Biochemist: The site on this DUF465 domain-containing protein from Pseudomonadaceae is helical, with acids and arginines crowded beside a few greasy side chains. How does an antibody Fv satisfy one charge without offending the next?

Target: MYYVDPHPLSKDFPDMAEALRRLRQTSPSFSRLVEDYEALDKRICLIEGGTENMDDLQLNALKQERVVMKDDIARQLRKALDNGS

Starting Fv: VH: DVQLQESGPSLVKPSQTLSLTCSVTGDSKNSVRFSWIRKFPGNRLEYMGYVRKDGSTEYNPSLKSRISITRDTSKNQYYLDLNSVTTEDTATYYCANGIGRYWGQGTLVTVSA VL: DIVLTQSPATLSVTPGNSVSLSCRASQSVDTKLHWYQQKSHESPRLLIKYSRILSSGIPSRFSGSGSGTDFTLSINSVETEDFGMYFCQQTYEWPDTFGGGTKLEIK

The predicted pose of the binder on its target:
């Protein structure tokens, strides 16, 4: 297994740890979204590290999904901060 | 790839508990949760709830007083218990992983006196 | 709960023609709208994630579009294997909900 650069949420949202924690506890849909993001990122790392084989077009679809999830997380975090939650 | 298979009784009497098992085989290392979903006569689907690998659950509020979803990690099995059933619980029951990428074949459960 | 309304209830099409199926949400679900196919006596099959991302192994004749409340599943040049039920699902707000389905049948 080779190391590949992960895309952890803490890297993309360093100022939002409390909001992230609060939303995970209070929103089942947000908690699930974060879990799916983390699982997808781990899978992409395994594929790029050579542990799992995948066609390049399929891998790019997974990367697109990761971007969509991250953007969704960002929108929800910003909304939560605006509402004071 | 992951294979899921539902098993359990096809006939349950009103007021009893409906108990189903989902047996999971294949490579499930990327699965973070397993869900139960049912399809009523007339094609209406209902997301019942799910259990994560750590045993924590989320239930549809409409079922929260009656539903229990549990797991046995040593057997790679996931369980649905639905208490106090009525004829309105007659449906085809599916287990699924993640956002529904892999579903079991479904099992029809009829609730009838 | 968010209500998803699919239309039409039944769509008759000659193989080779293209079709579009509609799913309308009672409130915005952003892009968290997914499409499934279910043929007779089979399990549901995930076609499209997040409104428009084609699931692995799904033919490119399937595509999806939309955001907010209005979503479309398109099938370019329908093949005989495509007949069956189609459902949309939202994952924006728990509990997840499904549309009532569109039956795609041979004309």
């Amino acid at each position: 297994m080779y190391y590949v650069d992960p895309h952890p949420l803490s890297k993309d949202f360093p100022d939002m740890a409390e909001a992230l924690r609060r939303l995970r506890q209070t929103s089942p849909s947000f908690s699930r979204l974060v879990e799916d993001y983390e699982a997808l990122d781990k899978r992409i790392c395994l594929i790029e590290g050579g542990t799992e084989n995948m066609d390049d077009l399929q891998l790019n679809a997974l990367k697109q999904e990761r971007v969509v999830m991250k953007d969704d997380i960002a929108r929800q975090l910003r909304k939560a901060l605006d509402n004071g939650s | 790839d992951v294979q899921l298979q539902e098993s359990g009784p096809s006939l349950v009497k009103p007021s009893q508990t409906l108990s189903l098992t989902c047996s999971v085989t294949g490579d499930s290392k990327n699965s973070v949760r397993f869900s139960w979903i049912r399809k009523f006569p007339g094609n209406r689907l209902e997301y019942m709830g799910y259990v994560r690998k750590d045993g924590s659950t989320e239930y549809n509020p409409s079922l929260k007083s009656r539903i229990s979803i549990t797991r046995d990690t040593s057997k790679n099995q996931y369980y649905l218990d639905l208490n106090s059933v009525t004829t309105e619980d007659t449906a085809t029951y599916y287990c699924a992983n993640g956002i529904g990428r892999y579903w079991g074949q479904g099992t029809l459960v009829t609730v009838s006196a | 709960d968010i209500v998803l309304t699919q239309s039409p209830a039944t769509l008759s099409v000659t193989p080779g023609n293209s079709v579009s199926l509609s799913c309308r949400a009672s409130q915005s679900v952003d892009t968290k709208l997914h499409w499934y196919q279910q043929k007779s006596h089979e399990s549901p099959r995930l076609l499209i994630k997040y409104s428009r991302i084609l699931s692995s192994g799904i033919p490119s004749r399937f595509s999806g579009s939309g955001s907010g409340t209005d979503f479309t599943l398109s099938i370019n040049s329908v093949e005989t294997e495509d007949f069956g039920m189609y459902f949309c699902q939202q994952t924006y707000e728990w509990p997840d909900t499904f549309g009532g389905g569109t039956k795609l049948e041979i004309k």

Structural biologist: Every structure and binding outcome here is computed, so experiments might disagree. Numbering is sequential along each chain, and residues without a chain label are the target's.

Biochemist: What do heavy-chain R33Y with light-chain T31G and I53Y do to affinity?

Structural biologist: Lower it sharply, by prediction. Heavy-chain R33 in CDR-H1 forms salt bridges with E35 and D36; tyrosine keeps packing and hydrogen-bonds to D36, but supplies no charge. The glycine loses a faint contact, and light-chain Y53 keeps V68 while losing Q64 and E65. I suspect the missing bridges, though the changes aren't separated.

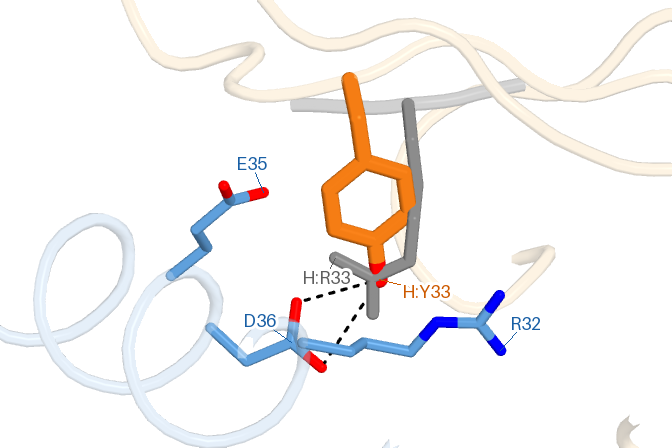
Heavy-chain R33Y beside R32, E35 and D36, with the old side chain gray, the new one orange and target residues blue. Dashes in these pictures mark polar contacts in a single prediction; some don't hold up in repeat predictions, and the text doesn't count them.

Biochemist: Is binding worse or better with heavy-chain Y50T and R52Q plus light-chain Y50W?

Structural biologist: Predicted worse. In CDR-H2, threonine only grazes R32, where tyrosine packed, and glutamine gives up arginine's salt bridge to E35. The tryptophan adds L33, but the pose shifts and heavy-chain R33 also loses its E35 bridge.

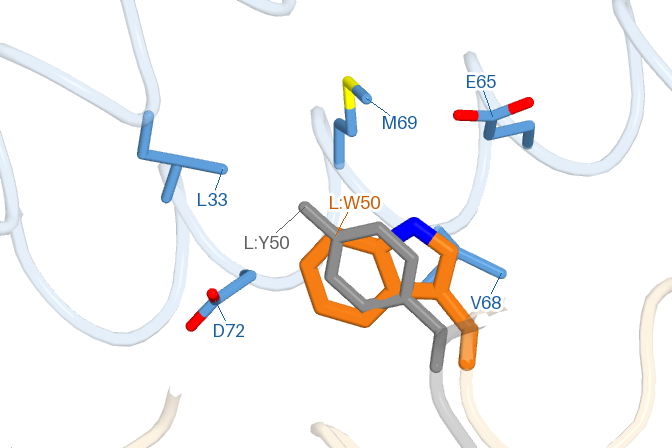
Light-chain Y50W with L33, E65, V68, M69 and D72.

Biochemist: Should I prioritize light-chain I53V?

Structural biologist: No particular reason; predicted binding is unchanged. The shorter CDR-L2 side chain keeps E65 and V68 but loses Q64. Elsewhere, new contacts with R75 and L33 may offset a lost salt bridge to D72.

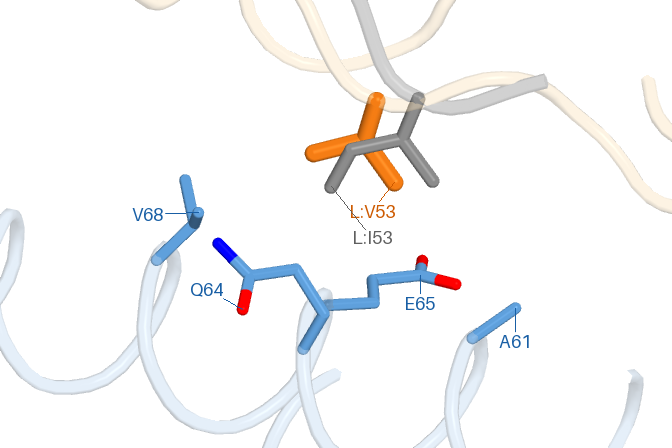
Light-chain I53V with A61, Q64, E65 and V68.

Biochemist: Would heavy-chain R33Q with light-chain I53K and D96S bind weaker than the starting design, or stronger?

Structural biologist: Much weaker, the predictions say, with no reliable pose to inspect. The changes remove the charges that paired with E35, D36 and R32, and put lysine where isoleucine lay against V68. Any of them could contribute.

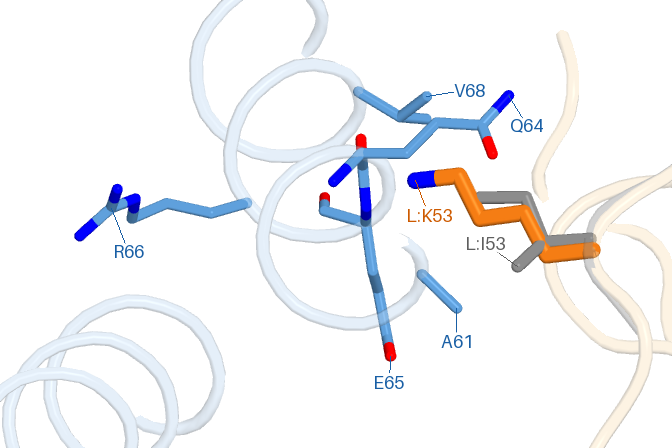
Light-chain I53K laid onto the earlier pose, with A61, Q64, E65, R66 and V68.

Biochemist: If heavy-chain Y50H were adopted, would it be worth keeping?

Structural biologist: No, predicted binding declines. Both rings pack on R32, so the contacts alone don't explain it. Tyrosine's larger, electron-rich face may suit arginine's positive charge better.

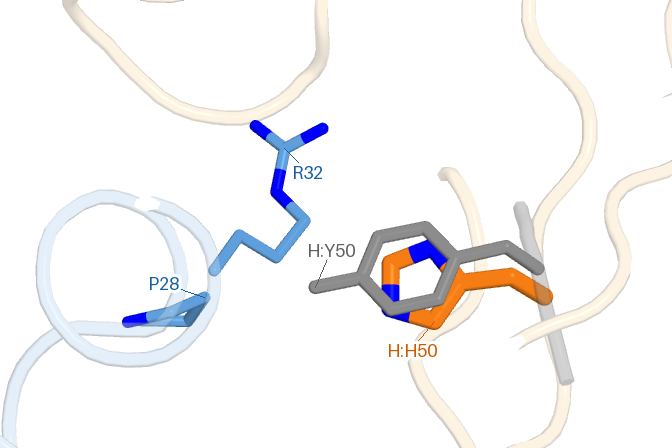
Heavy-chain Y50H with P28 and R32.

Biochemist: What does light-chain E93K do to affinity?

Structural biologist: Predicted affinity falls steeply, and the pose becomes uncertain. This CDR-L3 glutamate only brushes S29, which explains little. Perhaps positive charge is unwelcome in a loop that also binds R32.

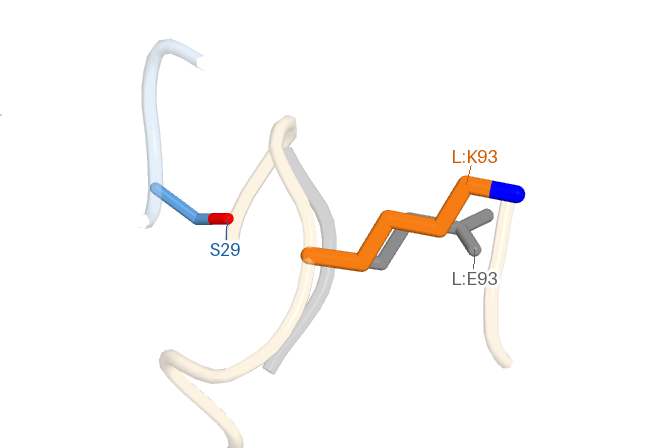
Light-chain E93K laid onto the earlier pose, with S29.

Biochemist: Is binding worse or better with light-chain Y92E?

Structural biologist: Predicted better, so this replaces the starting sequence as the best design so far. Tyrosine and glutamate make the same backbone hydrogen bond to S29, leaving the gain unexplained by contacts. Extra negative charge in CDR-L3 may complement the target's nearby basic residues.

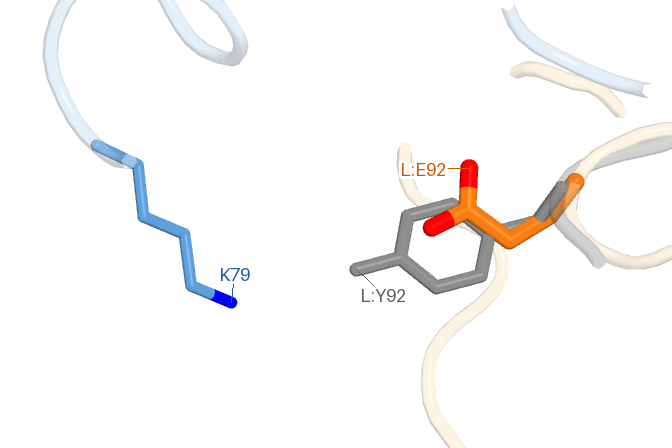
Light-chain Y92E with K79.

Biochemist: Building on that, should I prioritize heavy-chain R52Y with light-chain D30S and S56R?

Structural biologist: Not especially; modelled binding holds steady. The tyrosine packs on E35 without arginine's salt bridge. Serine gives up the bridge to R75, which light-chain E92 takes over. The new arginine trades a hydrogen bond with Q58 for packing and approaches the like-charged R43. Gains and losses may cancel.

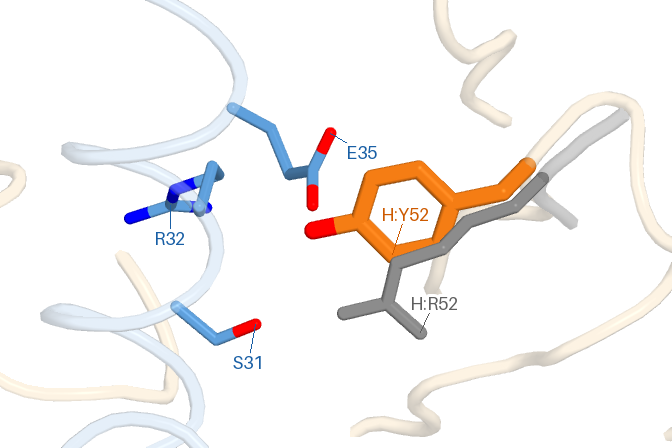
Heavy-chain R52Y with S31, R32 and E35.

Biochemist: Would heavy-chain Y50T with light-chain R52P and L54T bind weaker or stronger?

Structural biologist: Far weaker, by prediction. Heavy-chain T50 loses the packing on R32. The light-chain positions scarcely touched the target, but their neighbours, light-chain K49 and Y50, lose their salt bridge and packing with E65. Proline might distort CDR-L2, though I can't divide the blame.

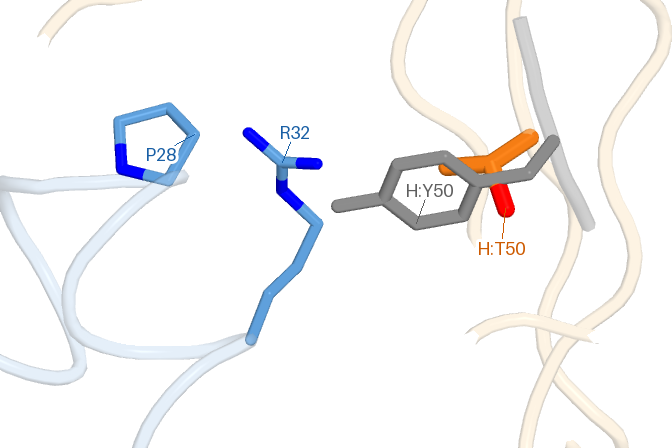
Heavy-chain Y50T with P28 and R32.

Biochemist: Would light-chain D30Q be worth keeping?

Structural biologist: Not especially; predicted binding barely changes. This CDR-L1 aspartate pairs with R75 but sits near the like-charged D72. Glutamine simply packs on R75, while light-chain E92 inherits both the attraction and the repulsion, plausibly an even exchange.

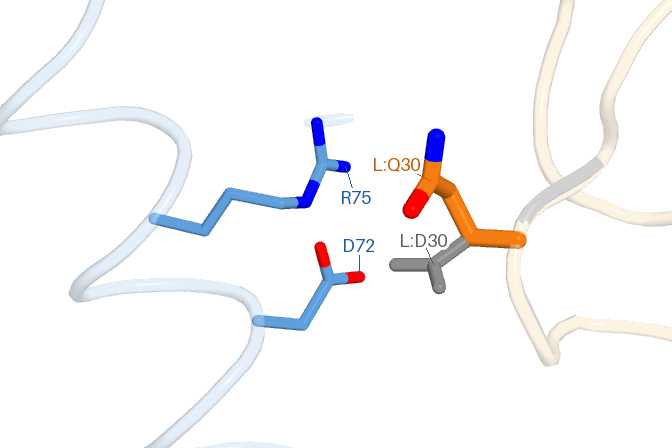
Light-chain D30Q with D72 and R75.

Biochemist: What does light-chain T31W do to affinity?

Structural biologist: Nothing meaningful in the predictions. Threonine skims V68, and tryptophan skims R75. A large ring apparently gains little without a surface to settle against.

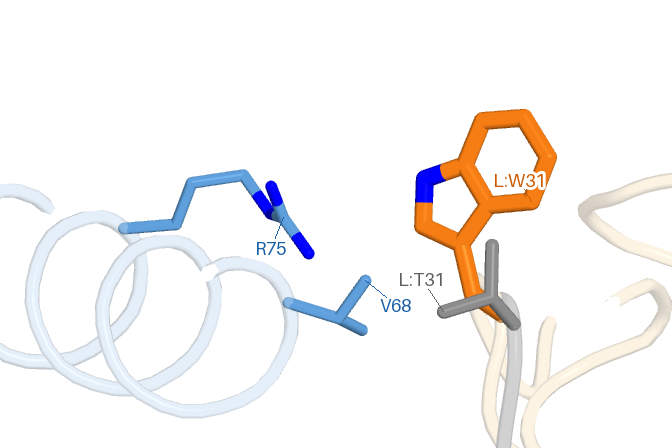
Light-chain T31W with V68 and R75.

Biochemist: Is binding worse or better with heavy-chain R33K plus light-chain Y50F and R52K?

Structural biologist: Predicted far worse, and no dependable pose emerges, although each change looks conservative. Lysine keeps the charge of heavy-chain R33 but lacks the broad guanidinium group that spanned E35 and D36. That is my suspect, though this mutant doesn't isolate it.

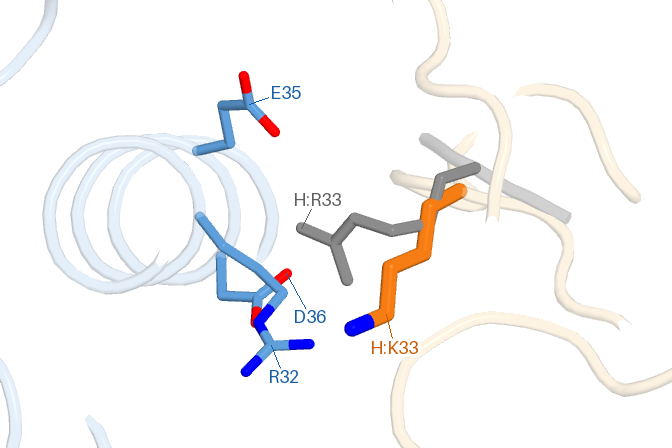
Heavy-chain R33K laid onto the earlier pose, with R32, E35 and D36.

Biochemist: Should I prioritize light-chain Y50F alone?

Structural biologist: No particular reason; predicted binding stays level. Phenylalanine keeps tyrosine's packing on E65, V68 and M69 and adds L33. The hydroxyl seems dispensable, and this change alone doesn't account for the previous loss.

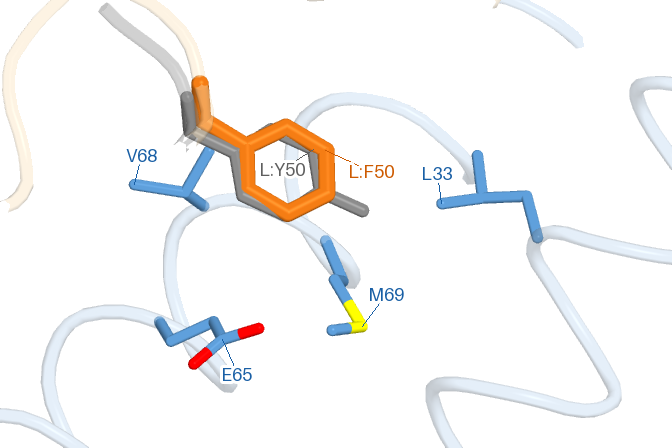
Light-chain Y50F with L33, E65, V68 and M69.

Biochemist: Would light-chain R52G bind weaker than the best design so far, or stronger?

Structural biologist: Probably neither; they are predicted roughly equal. The arginine only grazes Q64 and V68, so glycine has little contact to lose.

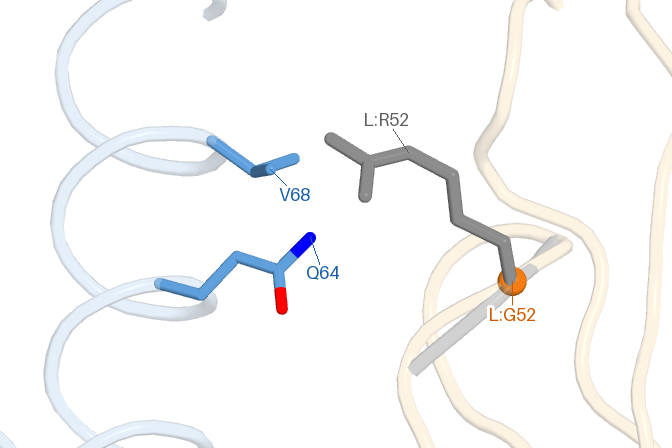
Light-chain R52G with Q64 and V68.

Biochemist: If heavy-chain R52T were adopted, would it be worth keeping?

Structural biologist: No, modelled binding declines. Arginine both packs and pairs with E35, whereas threonine hardly reaches it. Since tyrosine was tolerated here alongside other changes, reach may matter as well as charge.

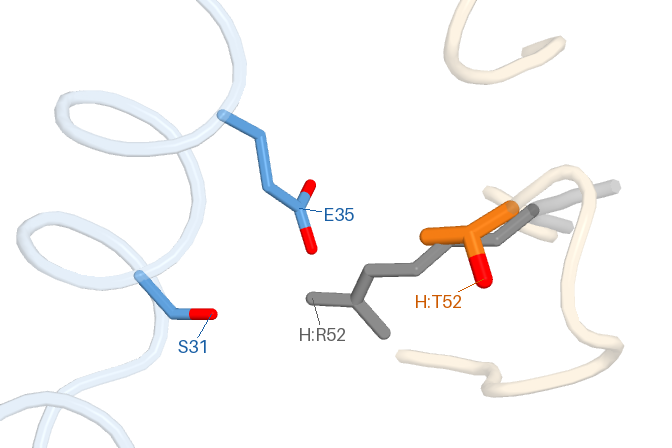
Heavy-chain R52T with S31 and E35.

Biochemist: What does light-chain Y50H do to affinity?

Structural biologist: Predicted affinity holds steady. Histidine preserves the packing on E65, V68 and M69 and adds a hydrogen bond to E65. A polar bond on a protein surface competes with water, which may be why it earns nothing.

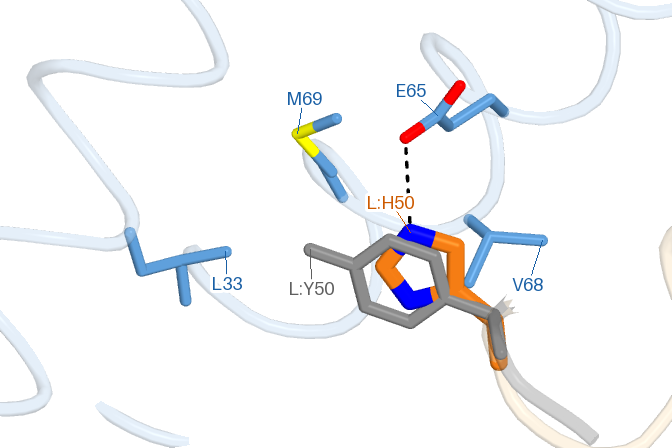
Light-chain Y50H with L33, E65, V68 and M69.

Biochemist: Is binding worse or better with heavy-chain E58R?

Structural biologist: Much worse by prediction, with no trustworthy pose. The glutamate packs on P28 and has no salt bridge to the target, so the cause is unclear. Arginine may crowd the proline or bring positive charge too near R32.

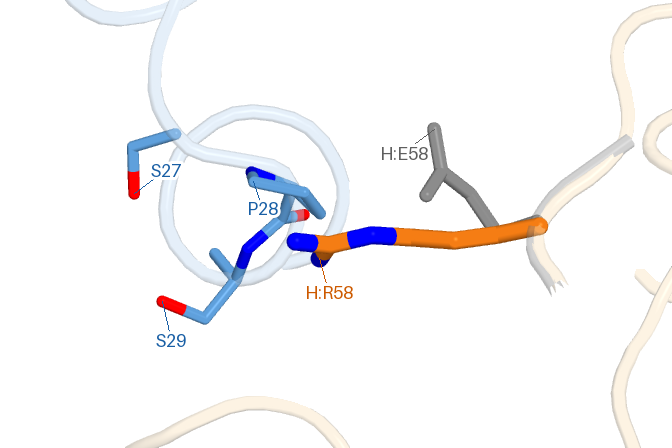
Heavy-chain E58R laid onto the earlier pose, with S27, P28 and S29.

Biochemist: Should I prioritize heavy-chain V32L and I99R with light-chain I53L?

Structural biologist: Yes, predicted binding rises, and all three are kept. Heavy-chain L32 packs on E35 and A39, where valine made only glancing contacts. In CDR-H3, isoleucine barely reached D36 and E65; arginine packs on the first and forms a salt bridge with the second. Light-chain L53 adds V68 to its Q64 and E65 contacts. Longer reach and matched charge plausibly help, but no change can claim the credit alone.

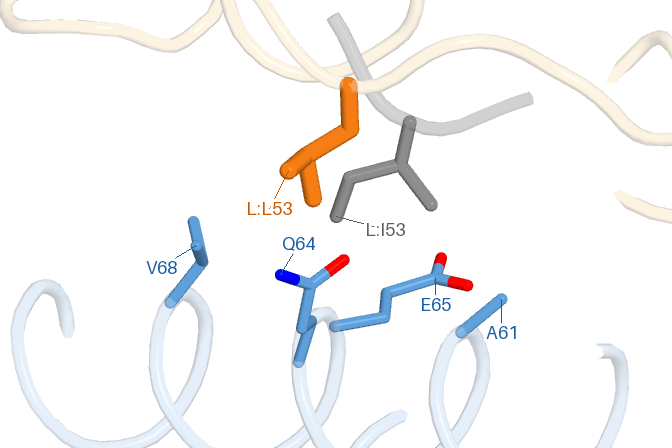
Light-chain I53L with A61, Q64, E65 and V68.

Biochemist: Which design comes out best overall?

Structural biologist: That one, carrying heavy-chain V32L and I99R with light-chain I53L and Y92E. It is predicted to bind far better than the start, with a confidently modelled interface.

Final Fv: VH: DVQLQESGPSLVKPSQTLSLTCSVTGDSKNSLRFSWIRKFPGNRLEYMGYVRKDGSTEYNPSLKSRISITRDTSKNQYYLDLNSVTTEDTATYYCANGRGRYWGQGTLVTVSA VL: DIVLTQSPATLSVTPGNSVSLSCRASQSVDTKLHWYQQKSHESPRLLIKYSRLLSSGIPSRFSGSGSGTDFTLSINSVETEDFGMYFCQQTEEWPDTFGGGTKLEIK

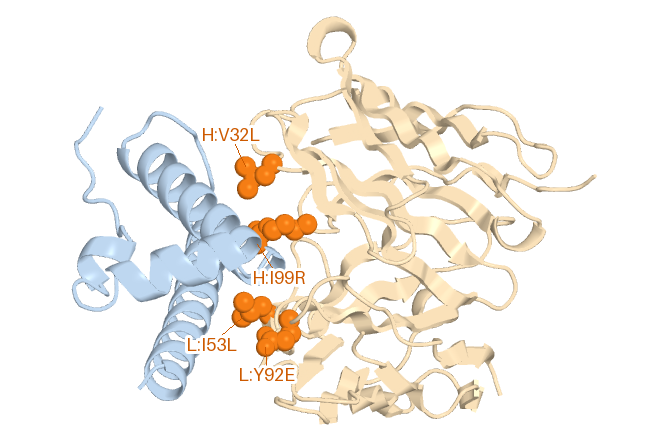
The whole final complex, with the target pale blue, the binder pale orange and side chains that differ from the start as orange spheres.

Biochemist: So what does this target want from a binder?

Structural biologist: The predictions favor charges matched patch by patch. Heavy-chain R33 and R52 serve the acidic E35 and D36, heavy-chain R99 and light-chain K49 meet E65, and light-chain K32 meets D72. R32 sits between the ring of heavy-chain Y50 and the acid of light-chain D96, while R75 can pair with light-chain D30 or E92.

Around those charges, they favor packing: light-chain W94 on P28, heavy-chain L32 on A39, an aliphatic side chain at light-chain 53, and a ring at light-chain 50 over V68 and M69, where tyrosine, phenylalanine and histidine all serve. Light-chain 30, 31 and 52 tolerate some substitution without predicted gain.

They argue against reversing the charge of heavy-chain E58 or light-chain E93, and against shrinking heavy-chain Y50 or R52. I would also leave heavy-chain R33 alone: every mutant replacing it is predicted far worse, although each carries other changes too.